# Side-chain substitutions in a minibinder against a PTS system IIB component

The target was the IIB component of a PTS system from the Terrabacteria group.

Target sequence: MNILLICNAGMSTGIMRLRLEDELKRRGIEGSVNAVPLVELDDYIESAEVFLLGPQIRFAKDDVAAKAGNKLTMVIAPQDFGAMNAKKVMDDIIGNGVNV

Starting binder sequence: SWKKDMLEALQSPEGRFEITLVYLEYAAQERATLRAYKAAGYKSPFLREALDNYREIVGMYASALREFANQ

Predicted structure:
């Protein structure tokens, strides 16, 4: 499962990326997590399988989904991002039918 | 609810640090978005939508932090 976390660079983005990677490992799911700003999205579209938007850029969901095609595009809830709740985010990804 | 979840997370030192960090980063991004919107002459629908989104999110974090401080 190759996850693309789309949000602005910062310490919070770095923490969430690492916690999502740890959650993949804890669940035995092969894959990676890359974090990119919205302006760099086009460079990562083909390799990504799941597109996660930070809550601060949720306005871009439709634009990202159009580029992602049939791949899952999902917005992280503000409370889940604020608490760095990678477990809840992974539960939501799987709940949207992404095979593991 | 989102506020219940935030208040629960704020009960731990890690949660307080993480939520405060996100709040401060988002507040800075809101200010930058407002500057860009002004530079575009207040005529960019995209930047207006981005600004409205930032204000909502920053407001949610500020509300939870204020409520926690009053407990």
């Amino acid at each position: 499962m190759n996850i693309l976390l789309i949000c602005n660079a910062g310490m919070s983005t770095g923490i969430m990326r690492l916690r999502l990677e740890d959650e993949l490992k804890r669940r035995g799911i092969e894959g990676s997590v890359n974090a990119v700003p919205l302006v760099e999205l086009d460079d990562y579209i083909e390799s990504a399988e799941v597109f996660l938007l930070g809550p601060q850029i949720r306005f871009a969901k439709d634009d990202v989904a159009a580029k992602a095609g049939n791949k899952l595009t999902m917005v992280i809830a503000p409370q889940d991002f604020g608490a760095m709740n990678a477990k809840k985010v992974m539960d939501d990804i799987i709940g949207n039918g992404v095979n593991v | 609810s989102w506020k219940k979840d935030m208040l629960e997370a704020l009960q731990s030192p890690e949660g307080r640090f993480e939520i405060t960090l996100v709040y401060l980063e988002y507040a800075a991004q809101e200010r930058a978005t407002l500057r860009a919107y002004k530079a575009a002459g207040y005529k960019s629908p995209f930047l207006r939508e981005a600004l409205d989104n930032y204000r909502e999110i920053v407001g949610m974090y500020a509300s939870a932090l204020r409520e926690f401080a009053n407990q």

All structures and outcomes described here were predicted by computation, and none was measured in an experiment.

## Round 1: V22I and Q29I

Relative to the starting design, V22I with Q29I was predicted to be highly detrimental to binding. The binder's Val22 had rested against target Phe81 and Gly82, and its Gln29 had hydrogen-bonded to target Asn8. The variant could not be placed reliably on the target. Crowding at position 22 or the missing amide at 29 could have been responsible.

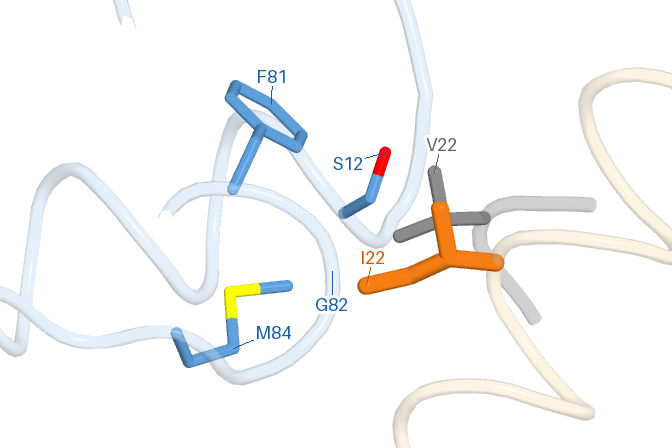
V22I near target Ser12, Phe81, Gly82 and Met84, with the old side chain gray, the new one orange and target residues blue. Each close-up shows one of several predicted models, with close polar atoms joined by dashes; the discussion ignores those that don't recur across predictions.

## Round 2: Y26F

Predicted affinity increased over the starting design following Y26F, which was carried forward. On the binder's second helix, Tyr26 had lain against target Pro55, Gln56 and Phe81 and hydrogen-bonded to Gln56. Phenylalanine kept those neighbors without the hydrogen bond, while binder Glu25 settled against target Gly10 and Ser12. The hydroxyl's bond may not have repaid the cost of removing it from water.

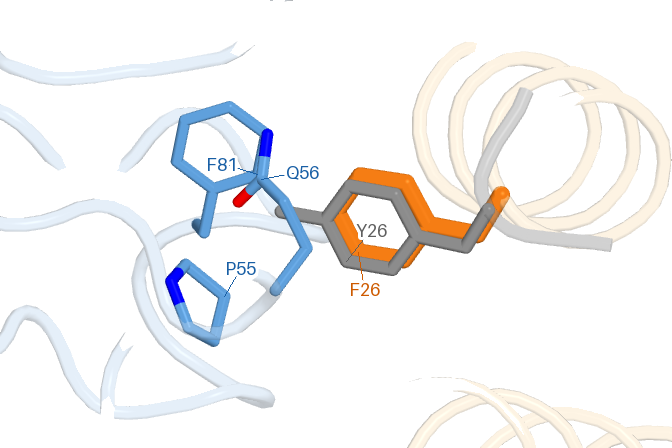
Y26F beside target Pro55, Gln56 and Phe81.

## Round 3: V22L

In the model, the V22L variant performed far worse against the target than the best design so far. No dependable complex emerged to show what became of the contacts with target Phe81 and Gly82. Since glycine offers only backbone to lean on, compact valine probably fitted a shallow space that the longer leucine did not.

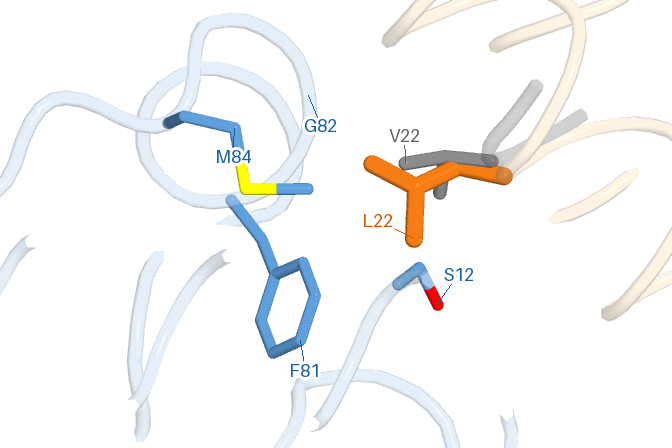
V22L near target Ser12, Phe81, Gly82 and Met84.

## Round 4: M6T and E25W

Our model estimated that M6T with E25W greatly diminished binding. Binder Met6 had touched target Gln79, while binder Glu25 had hydrogen-bonded to the backbone of target Met11 and Ser12 and to the Ser12 side chain. The variant's position was uncertain. A bulky indole cannot reproduce a carboxylate's hydrogen bonds, although shortening residue 6 may also have contributed.

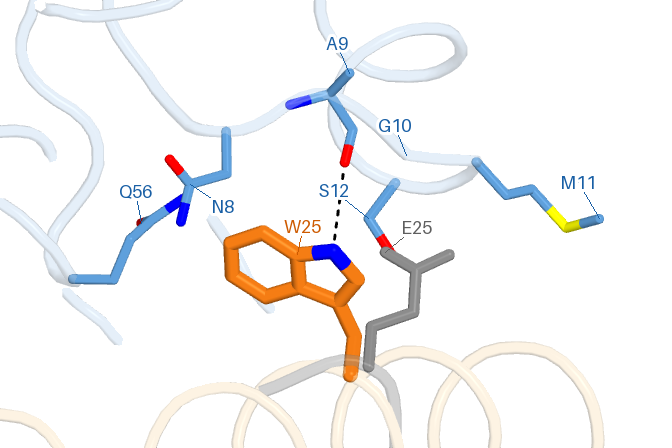
E25W beside the target stretch from Asn8 to Ser12, and Gln56.

## Round 5: I19R and E49Y

With I19R and E49Y, computed binding fell far short of the best design so far. Binder Ile19 had met target Gly82, with a hydrogen bond between their backbones, and binder Glu49 had leaned on target Phe59. No reliable arrangement was found for the variant. A long, charged arginine may have suited the close approach to Gly82 poorly, but neither substitution was tested alone.

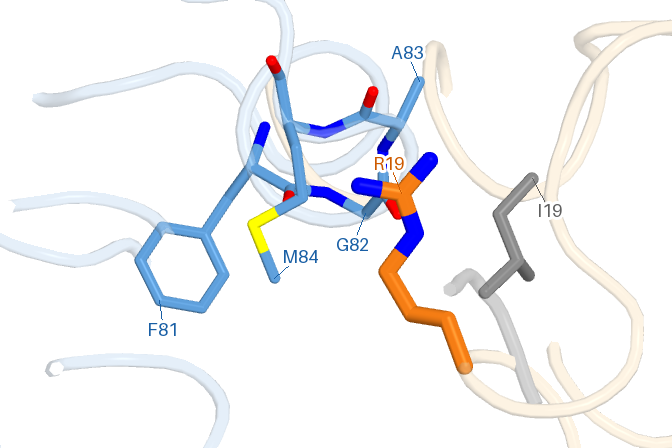
I19R, overlaid on the earlier design's pose, near target Phe81, Gly82, Ala83 and Met84.

## Round 6: Y61W

Compared with the best design so far, Y61W was predicted to be very harmful to binding. On the binder's third helix, Tyr61 had contacted target Pro78 and Gly82 and hydrogen-bonded to the backbone of both. Tryptophan kept the contacts but lost the bonds, and binder Ile19 gave up its contact and backbone bond with Gly82, touching target Ala83 instead. Unlike the hydroxyl at position 26, this one appeared useful, though the larger ring may also have disturbed the fit.

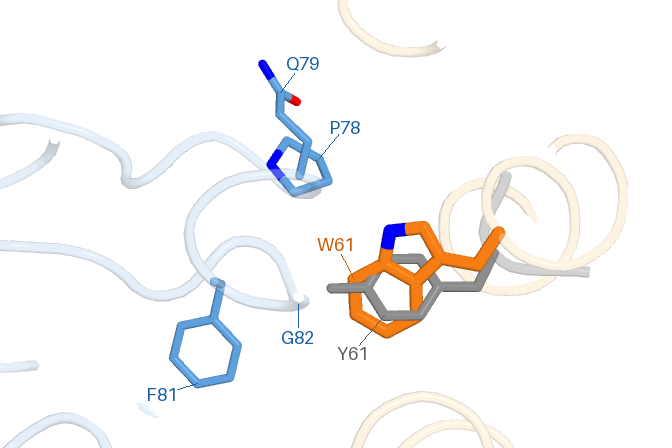
Y61W beside target Pro78, Gln79, Phe81 and Gly82.

## Round 7: E25Q

Modelled affinity decreased sharply from the best design so far following E25Q, and the binder could no longer be positioned with confidence. Glutamine has nearly the shape of glutamate but no charge. Target Met11 and Ser12 begin a helix, where exposed backbone NH groups commonly welcome an anion, so binder Glu25 probably needed its charge to hold this site.

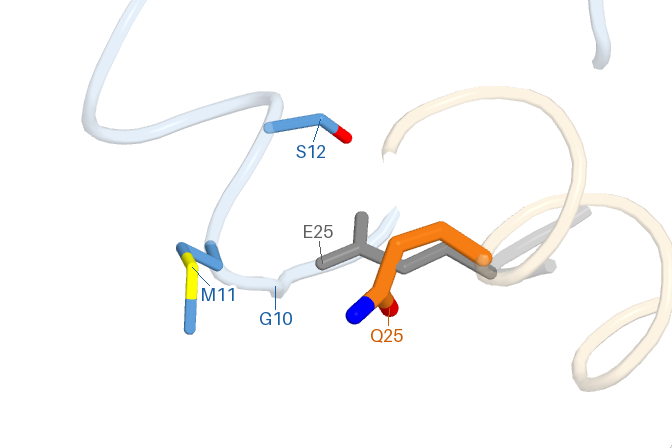
E25Q beside target Gly10, Met11 and Ser12.

## Round 8: E49N

The E49N variant was predicted to perform about on par with the best design so far and was not kept. Binder Glu49 had lain against target Phe59, which the shorter asparagine only grazed. Glutamate's contact there apparently contributed little.

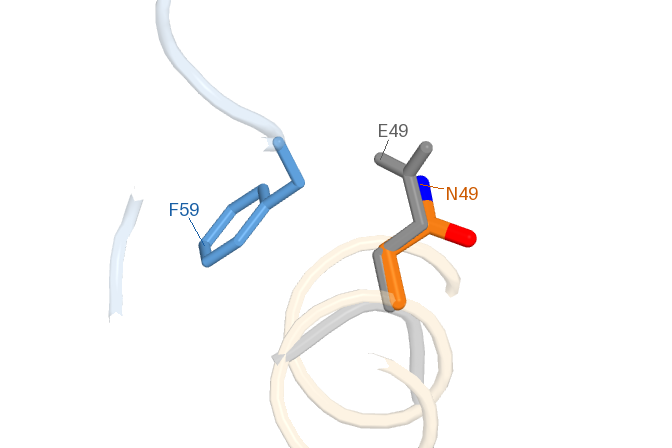
E49N near target Phe59.

## Round 9: M6E

Our model estimated that M6E severely diminished binding. Met6, on the binder's first helix, had contacted target Gln79, and the variant gave no trustworthy complex. A charge may have been unwelcome where a nonpolar side chain met the target or supported the binder's own fold.

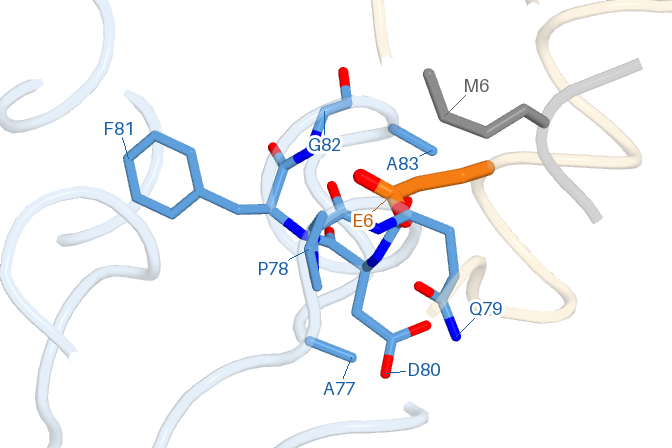
M6E, overlaid on the earlier design's pose, near the target stretch from Ala77 to Ala83.

## Round 10: R31K

The R31K variant's computed binding paralleled that of the best design so far, and arginine was retained. Neither side chain at this second-helix position made lasting contact with the target, consistent with the indifference to exchanging one positive residue for another.

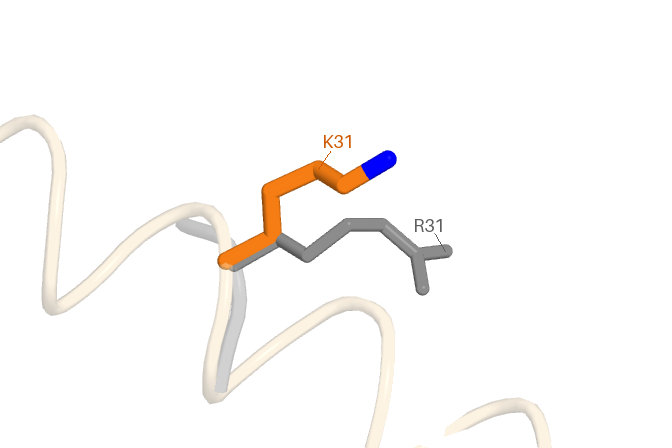
R31K, with no target residue close enough to be drawn.

## Round 11: D5A and F46Y

Together, D5A and F46Y were predicted to be strongly detrimental relative to the best design so far. Binder Asp5 had touched target Gln79, and binder Phe46 had met target Leu38 and Phe59. The new contacts could not be established. Trimming the aspartate, bringing a hydroxyl to a nonpolar patch, or both could have caused the decline.

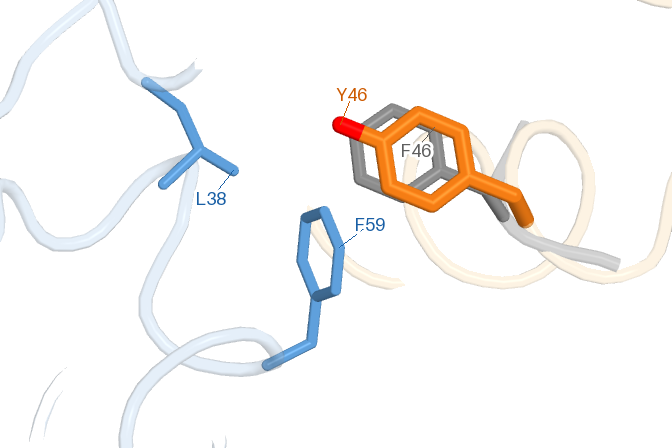
F46Y, overlaid on the earlier design's pose, near target Leu38 and Phe59.

## Round 12: V22Q

Following V22Q, predicted affinity dropped far below that of the best design so far. Glutamine kept valine's contacts with target Phe81 and Gly82, hydrogen-bonded to their backbone and reached target Met84. Elsewhere some contacts formed, but binder Ile19 lost its backbone bond to Gly82, and binder Phe26 and Ile57 parted from target Pro55 and Arg58, respectively. As with leucine, extra length probably upset a close fit, which new hydrogen bonds did not offset.

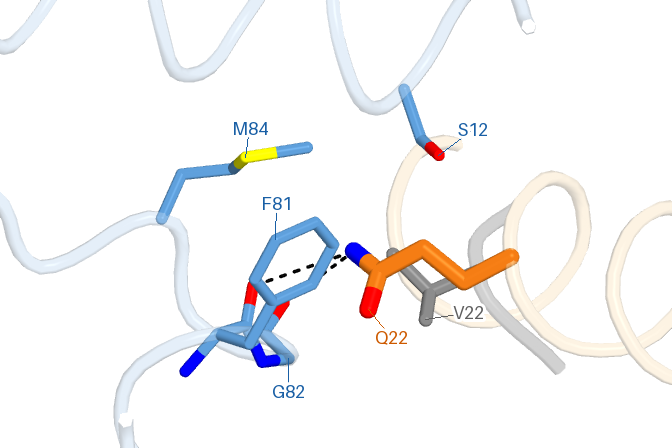
V22Q near target Ser12, Phe81, Gly82 and Met84.

## Round 13: Q29F

In the model, the Q29F variant performed better than the best design so far, and the substitution joined Y26F. Binder Gln29 had hydrogen-bonded to the backbone of target Ala9, whereas phenylalanine rested against target Asn8. Among other shifts, binder Trp2 replaced Asp5 against target Gln79, and binder Asn53 gained contact with target Arg58. Covering the Asn8 loop with a ring may have helped, as may these wider adjustments.

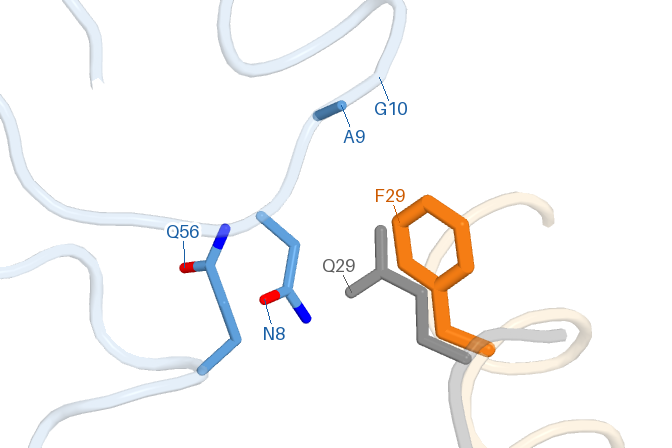
Q29F beside target Asn8, Ala9, Gly10 and Gln56.

## Round 14: E18N and E49R

Our model estimated that E18N with E49R boosted binding, and both were carried forward. Binder residue 18 lost its salt bridge to target Arg19 but kept contact with target Met84 and added Ala83, while binder Glu14 took over the bridge. Binder Arg49 stayed against target Phe59 and added a hydrogen bond to its backbone. Either the rearrangement around position 18 or arginine's long reach could explain the gain.

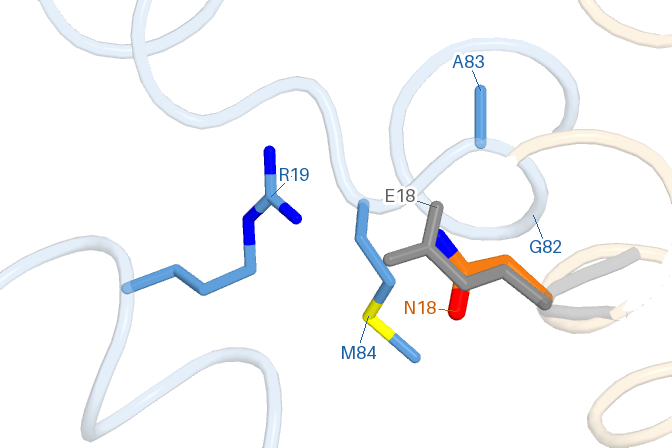
E18N near target Arg19, Gly82, Ala83 and Met84.

## Round 15: I57M

In predicted binding, the I57M variant underperformed the best design so far. Both side chains touched target Pro55, Arg58 and Pro78, and the shifts in contacts elsewhere did not clearly explain the result. Flexible methionine may have cost more to hold in place than branched isoleucine.

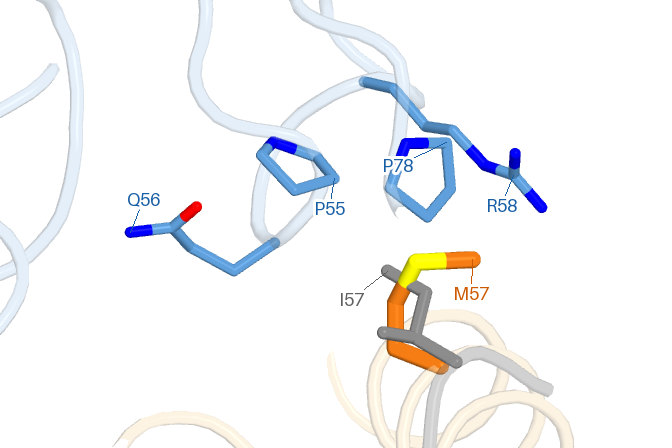
I57M beside target Pro55, Gln56, Arg58 and Pro78.

## Round 16: F46I

Relative to the best design so far, F46I was predicted to be roughly neutral for binding and was not adopted. Binder Phe46 had contacted target Leu38 and Phe59, whereas isoleucine made no persistent contact. The ring therefore seemed dispensable, though this did not reveal which substitution had mattered in round 11.

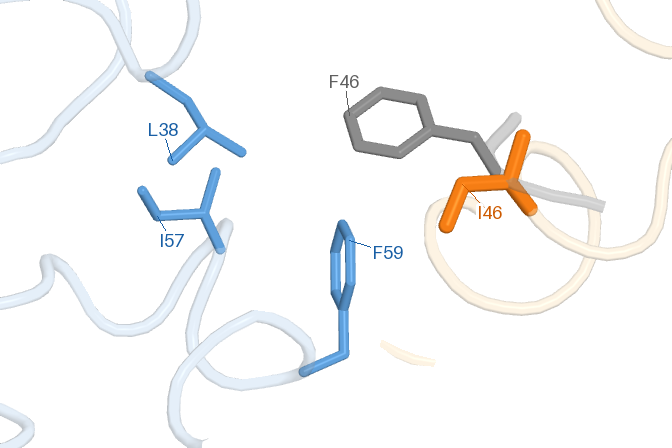
F46I near target Leu38, Ile57 and Phe59.

## Round 17: F26P and F29V

Following F26P and F29V, computed affinity decreased steeply from the best design so far. Binder Phe26 had nestled among target Pro55, Gln56 and Phe81, while binder Phe29 by now only brushed target Asn8, Ala9 and Gly10. The variant's placement was unresolved. Proline removed a ring and probably distorted the second helix, although its effect could not be separated from valine's.

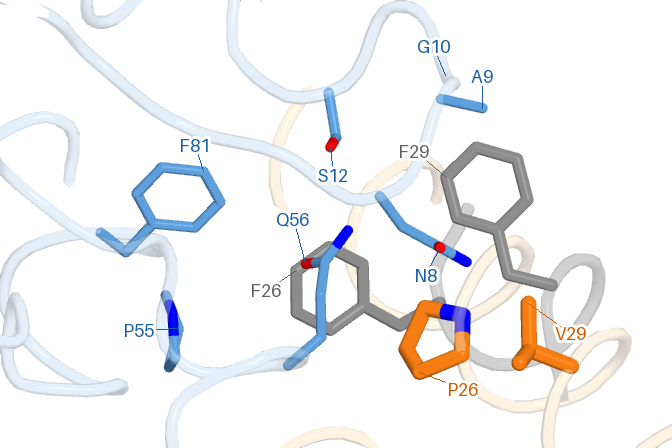
F26P and F29V near target Asn8, Ala9, Gly10, Ser12, Pro55, Gln56 and Phe81.

## The final design and what the target favored

The best design overall came from round 14. It carried E18N, Y26F, Q29F and E49R, ranked far above the start and had a confidently predicted interface.

Final binder sequence: SWKKDMLEALQSPEGRFNITLVYLEFAAFERATLRAYKAAGYKSPFLRRALDNYREIVGMYASALREFANQ

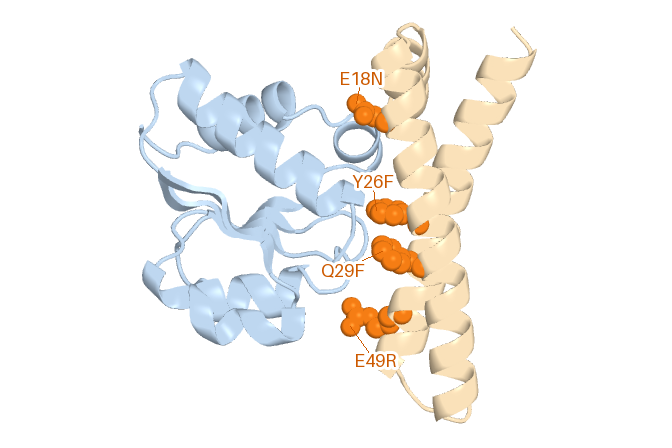
The whole final complex, with the target pale blue, the binder pale orange and the side chains that differ from the start as orange spheres.

The predictions favored an interface carried by the binder's second and third helices. Its core was a compact valine at 22 against target Phe81 and Gly82, a glutamate at 25 facing target Met11 and Ser12, and a phenylalanine at 26 among target Pro55, Gln56 and Phe81. Around target Pro78, they preferred a branched isoleucine at 57 and a tyrosine at 61 that could hydrogen-bond to the backbone. Binder Asn53, Tyr54 and Glu56 supplied further polar contacts but were never varied.

The predictions also favored phenylalanine at 29, and asparagine at 18 together with arginine at 49, while tolerating lysine at 31 and isoleucine at 46. They argued against longer side chains at 22, loss of the charge at 25, glutamate at 6, methionine at 57 and tryptophan at 61.